Binder design against a phage head morphogenesis domain

The target is a phage head morphogenesis domain-containing protein from a Caulobacteraceae bacterium.

Target sequence: MLNLIEILTRQALDLLTAVETTTKDRILNILTRSQTEQLTFTDTAKLITEQVASPERALTITRTESNRAANIAAFEAAKLKPFQVTKEWISAIDNRTRRYRQKDEYDHALLDGSVQELDTAFTQVGRTKGIQAVAQYPLDAQAPAAFTINCRCVLGFEYKRDENGELIPKRLI

Starting minibinder: SRRIQRLLEAAQRQYEAGLDPELTLGTFYAQYSSWNDDDDDFDEDDFRRIFRDFFGDDFDDVLDRFFRRRR

Structure prediction before any mutation:
């Protein structure tokens, strides 16, 4: 679990432009340390600020990468269970949630409450450029930056149950 | 608040879906901190009370290890 989260976080950090490779390595170490030592959001952002010399950029990195790691952990845990489960997109629904009416390219308030099968991606077509965002979970790095940066959305899950209330096994091969 | 209730319910559904207790707490802490990152009134005692009231005593050992490690 933690090793996979580190690999996916490294892949996401590699997408950052204008950040040198050694700086990305230091940020990854800070994010890993934050998880193992349970540093606060603020403490993590302060450490990253020393690496990028920008408190605002450090807050963006901290928010984005911490929330990505959390959603990866939840998604991967659900994949390991032997029962059918659906996933739900849950938005914070506050003044910082992406909305078309705020001229954002994507609208996460509209995604709130959307349900998919575990292996079916959430999708949304961008407002101005028509680019389809595809994400297995909130902050999935395969989706565009306009869909992911500063996102605070989380996954919910629901086990499928038959008419008798019993859990439904996954199909095994 | 209603936002926090929704986040607690999401954390419960993650836990029930297979996220172990330590990751459930750590994930919730990160998400809670992010949802309140511009709130200077964050209080560890309030966080512990909110989490314990919702998840119950089963997480007491996890909570104690989590915050003892920070201190």
């Amino acid at each position: 679990m933690l090793n996979l989260i580190e690999i996916l976080t490294r892949q996401a950090l590699d997408l950052l432009t204008a950040v040198e490779t050694t700086t990305k390595d230091r940020i990854l170490n800070i994010l890993t340390r934050s998880q193992t030592e349970q540093l606060t959001f603020t403490d993590t952002a302060k450490l990253i600020t020393e690496q990028v010399a920008s408190p605002e950029r450090a807050l963006t990195i901290t928010r984005t990468e911490s929330n990505r790691a959390a959603n990866i952990a939840a998604f991967e845990a659900a994949k390991l269970k032997p029962f059918q489960v659906t996933k739900e997109w849950i938005s914070a629904i506050d003044n910082r949630t992406r909305r078309y009416r705020q001229k954002d390219e994507y609208d996460h308030a509209l995604l709130d409450g959307s349900v998919q099968e575990l292996d079916t991606a959430f999708t949304q077509v961008g407002r101005t450029k028509g680019i389809q965002a595809v994400a297995q979970y909130p902050l999935d790095a395969q989706a565009p930056a306009a869909f992911t940066i500063n996102c605070r959305c989380v996954l919910g899950f629901e086990y499928k149950r038959d008419e008798n209330g019993e859990l439904i096994p996954k199909r095994l091969i | 608040s209603r936002r926090i209730q929704r986040l607690l319910e999401a954390a419960q559904r993650q836990y029930e879906a297979g996220l172990d207790p330590e990751l459930t707490l750590g994930t919730f802490y990160a998400q809670y901190s992010s949802w309140n990152d511009d709130d200077d009134d964050f209080d560890e005692d309030d966080f512990r009370r909110i989490f314990r009231d919702f998840f119950g005593d089963d997480f007491d050992d996890v909570l104690d290890r989590f915050f003892r490690r920070r201190r």

All structures and binding effects here come from computation, not experiment.

Step 1. What does Q14->K do in the binder's first helix? Result: The binder is predicted to bind much more weakly. Lysine still lies against target A74 and F157, but glutamine's hydrogen bond to the target L155 backbone is gone, as is binder L7's contact with target V154. These losses may contribute. The starting design remains the incumbent.

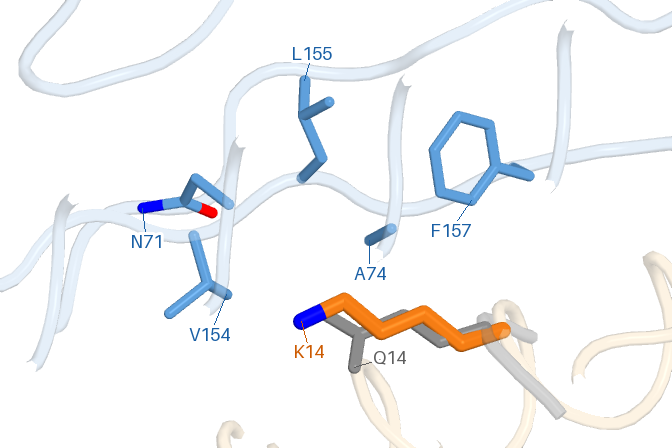
Q14->K near target A74, L155 and F157, with the old side chain gray, the new one orange and target residues blue. Each close-up shows one of several predicted models, with close polar atoms joined by dashes; the text counts only contacts that most of the models share.

Step 2. How do L7->A in helix 1 and Y29->R in helix 2 fare? Result: The modelled interaction gets far weaker, so neither is kept. No reliable bound arrangement emerges. Leucine had covered target V154 and tyrosine target T40, so lost packing is a plausible cause.

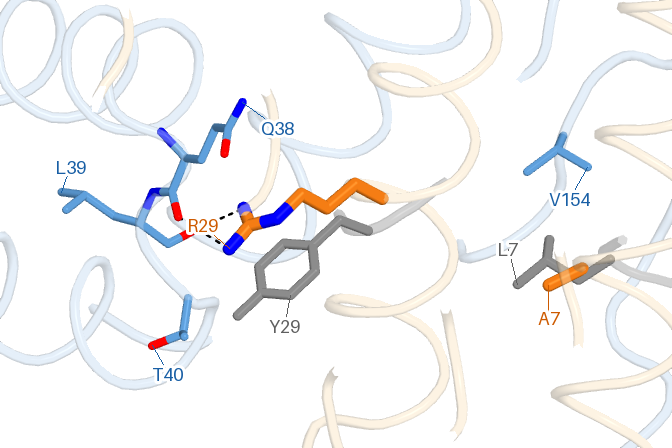
L7->A and Y29->R with target Q38, L39, T40 and V154.

Step 3. What follows from S34->V in helix 2? Result: The predicted effect is positive, making this the incumbent. Serine hydrogen-bonded to target N67 and touched R152. Valine nestles against target F41, R63 and R152, while binder Q31 takes over bonding to N67. A compact nonpolar group probably suits the aromatic ring and arginine stems.

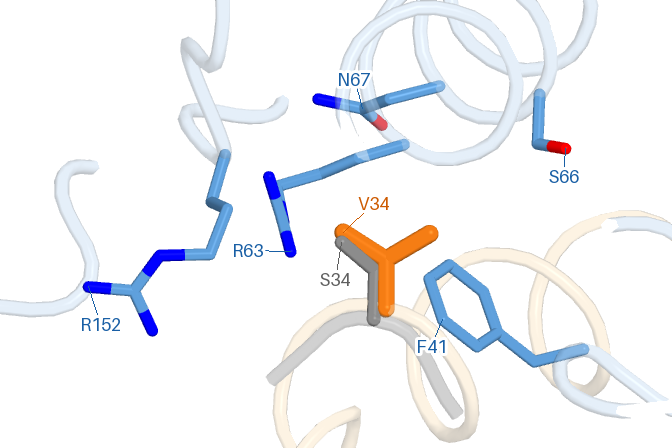
S34->V among target F41, R63, N67 and R152.

Step 4. What about S33->W and V34->W, neighbors in helix 2? Result: Predicted binding is much weaker, and the incumbent stands. W33 rests on target F41, which serine only grazed, while W34 leaves F41 and reaches target N67, N150 and C151. Binder D37 loses its F41 contact and its salt bridge to target R63, suggesting that the bulky rings crowd this site.

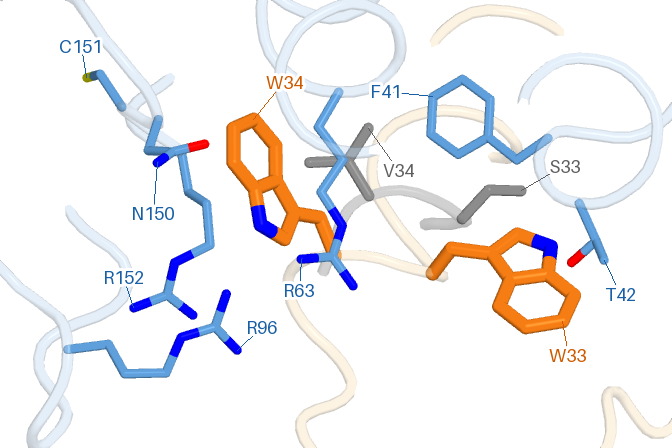
S33->W and V34->W near target F41, R63, N150 and R152.

Step 5. How does the binder respond to the loop mutations L19->I and R70->H? Result: The predicted effect is strongly negative, and both are dropped. Isoleucine keeps target A77 but trades A73 for F157, and histidine scarcely reaches target Q38, where arginine rested. Binder R13 also loses its hydrogen bond to the target F157 backbone. No single cause stands out.

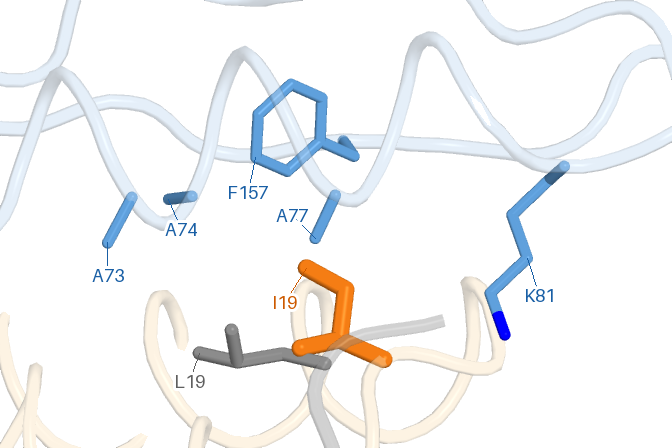
L19->I near target A73, A77 and F157.

Step 6. What happens with Q31->N and V34->H in helix 2? Result: The modelled interaction weakens sharply, leaving the incumbent in place. The complex cannot be modelled with confidence. Asparagine may be too short to replace glutamine against target N67, A70 and V154, and histidine may fit valine's niche poorly.

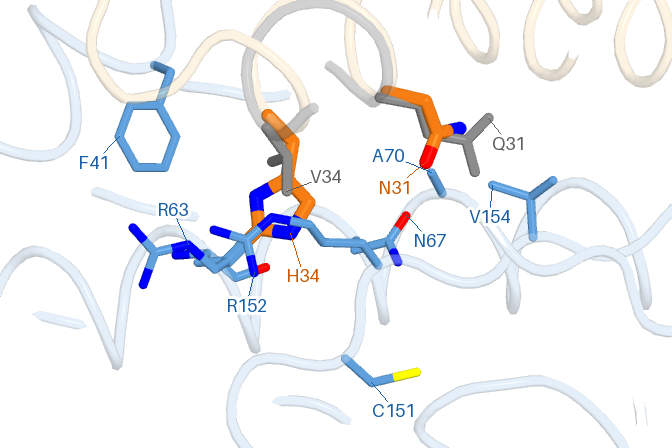
Q31->N and V34->H with target F41, N67, A70 and V154.

Step 7. What do L19->K and D37->N do in the binder's loops? Result: This variant is predicted to bind more weakly and is set aside. It docks differently, and neither new residue holds a lasting contact. Lysine puts a charge where leucine met target A73 and A77, while asparagine removes the charge that paired with target R63 and R96. Either could unsettle the binder.

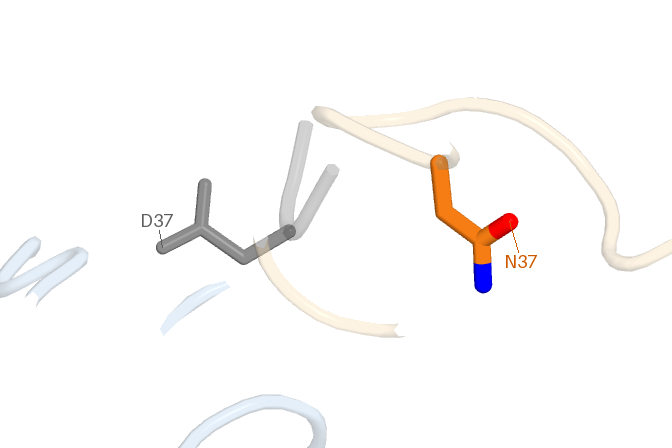
D37->N, with the old binder overlaid on the new pose and no target residue near enough to draw.

Step 8. How does R13->E in helix 1 combine with V34->I in helix 2? Result: The predicted effect is negative, so the incumbent stays. Glutamate preserves the contacts with target G156 and F157, but a salt bridge to target E88 becomes a likely repulsion. The larger isoleucine gives up target F41 and touches S66 and N67, which may also matter.

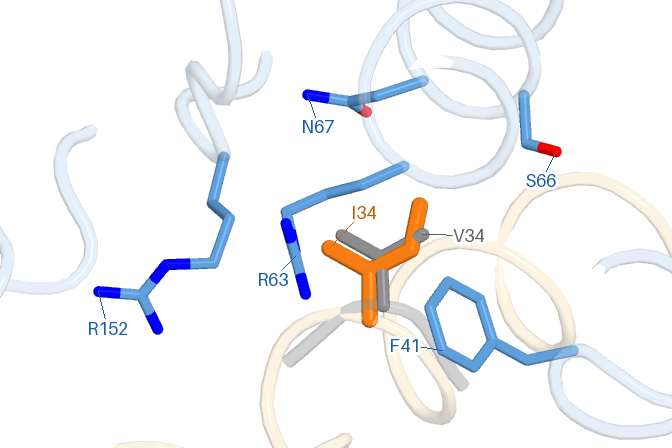
V34->I among target F41, R63, S66, N67 and R152.

Step 9. What comes of R6->F in helix 1 with Y29->M in helix 2? Result: Predicted binding falls steeply, and both are discarded. No dependable placement is found. Phenylalanine cannot reproduce arginine's salt bridge to target D112 or its hydrogen bond to the target S91 backbone. Y29 only brushed the target in this incumbent, so losing R6 seems the likelier cause.

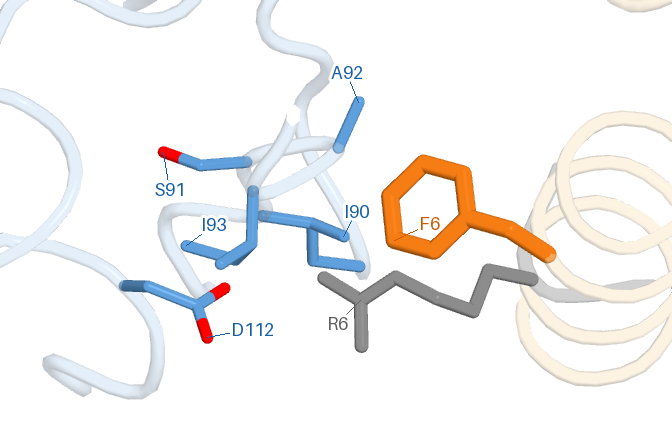
R6->F near target S91 and D112.

Step 10. What does Q14->K in helix 1 do alongside A30->T in helix 2? Result: The modelled interaction gets stronger, and both enter the incumbent. Threonine sits against target S66 and A70, where alanine hardly reached S66, and binder L19 gains target A74 and A78. Unlike in step 1, K14 keeps the hydrogen bond to the target L155 backbone. Threonine may fill a gap, but V34 is also present now, so the credit cannot be assigned.

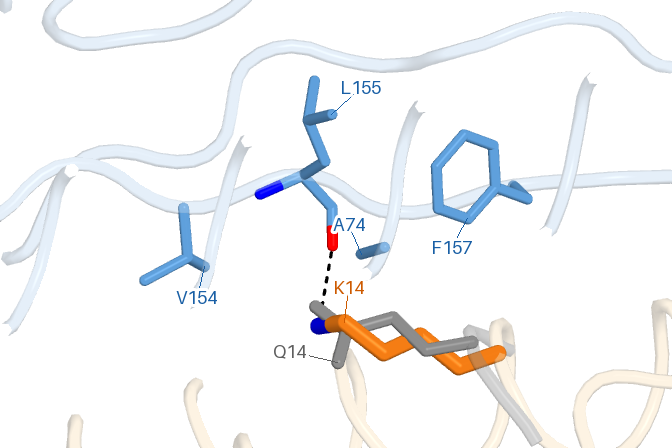
Q14->K beside target A74, L155 and F157.

Step 11. How do R6->N and R13->Y in helix 1 turn out? Result: The design is predicted to bind far more weakly, and the incumbent holds. Asparagine only skims target I90 and S91, and tyrosine lies on target G156 and F157. That packing apparently cannot offset losing the salt bridges to target D112 and E88, along with the hydrogen bonds from binder R6 and K14.

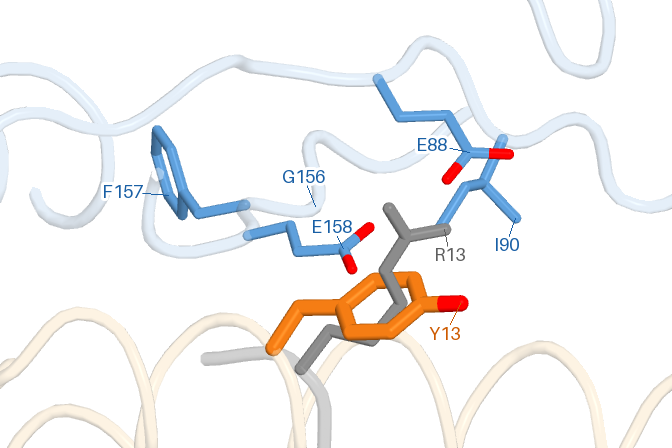
R13->Y near target E88, G156 and F157.

Step 12. What is the effect of D40->H in a loop and F66->W in helix 4? Result: The predicted effect is heavily negative, so neither is retained. Position 40 still just grazes target T42, position 66 still leans on target Q38, and binder R69 joins it there. The contacts do not explain the drop.

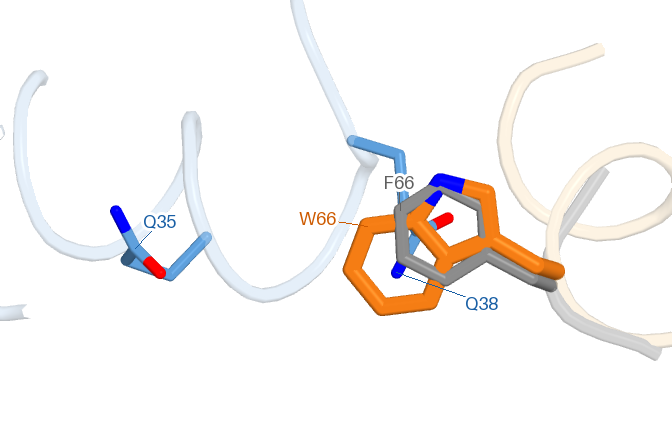
F66->W beside target Q35 and Q38.

Step 13. What about E16->R in helix 1 with S33->Q in helix 2? Result: The binder is predicted to bind more tightly and becomes the incumbent. Glutamine extends beyond serine's reach, lying against target T40 and F41 and hydrogen-bonding to the F41 backbone. Position 16 hardly meets target Y159 before or after. Q33 looks the likelier contributor, though it is not tested alone.

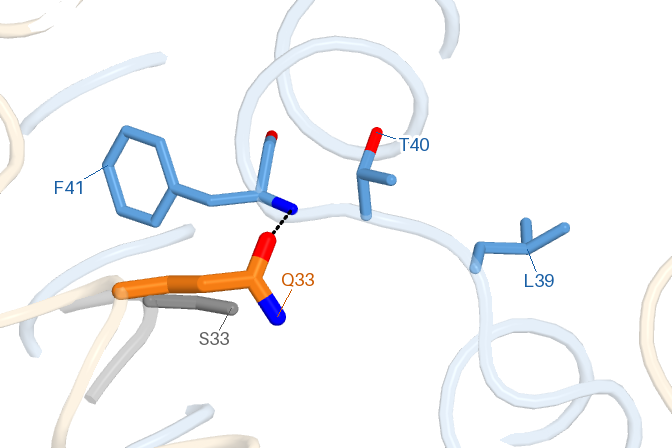
S33->Q beside target L39, T40 and F41.

Step 14. How do K14->Q in helix 1 and Y29->G in helix 2 fare? Result: The modelled interaction becomes much weaker, and the incumbent is unchanged. Glutamine keeps target L155 and F157 but loses A74. In the incumbent, Y29 covers target Q38 and L39 and hydrogen-bonds to their backbones. Glycine does neither and may also loosen the helix.

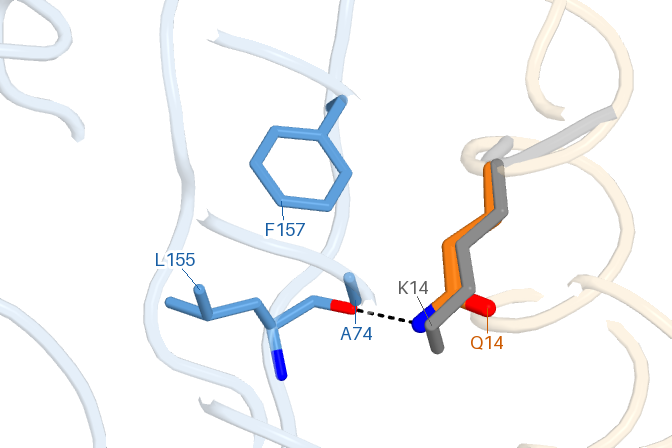
K14->Q near target A74, L155 and F157.

Step 15. What follows from R13->H in helix 1 and G18->Q in the next loop? Result: Predicted binding is far weaker, and neither is carried forward. Histidine touches target F157 and hydrogen-bonds to E158 but gives up the E88 salt bridge, while binder A17 loses target F157. Position 18 keeps its backbone hydrogen bond to target K81, although replacing glycine could strain the loop.

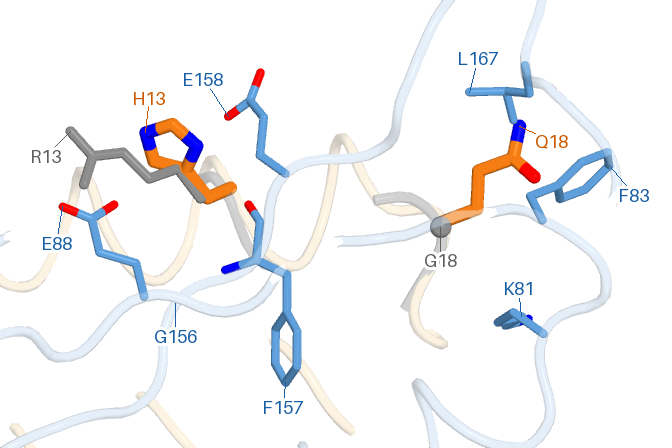
R13->H and G18->Q near target K81, E88, F157 and E158.

The best design comes from step 13 and carries Q14->K, E16->R, A30->T, S33->Q and S34->V. It is predicted to bind much more tightly than the start, with a confidently modelled interface.

Final sequence: SRRIQRLLEAAQRKYRAGLDPELTLGTFYTQYQVWNDDDDDFDEDDFRRIFRDFFGDDFDDVLDRFFRRRR

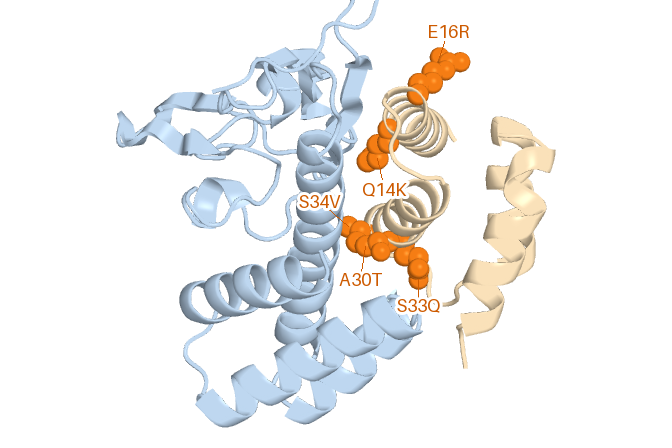
The final complex, with the target pale blue, the binder pale orange and side chains that differ from the start as orange spheres.

What does this target want? The predictions favor binder arginines at 6 and 13 facing target D112 and E88, and aspartate at 37 facing target R63 and R96. They favor nonpolar cover from binder L7 and W35 over target V154, and from L19 over target A74, A77, A78 and F157. Binder position 14 does best when it bonds to the target L155 backbone, with lysine's value depending on its context.

In helix 2, the favored residues are a compact valine at 34, threonine at 30, glutamines at 31 and 33 for hydrogen bonds, and tyrosine at 29 along target Q38 and L39. The models argue against removing the paired charges, enlarging position 34, or shortening 29 and 31. Most of this evidence comes from double mutations, so individual roles remain inferences.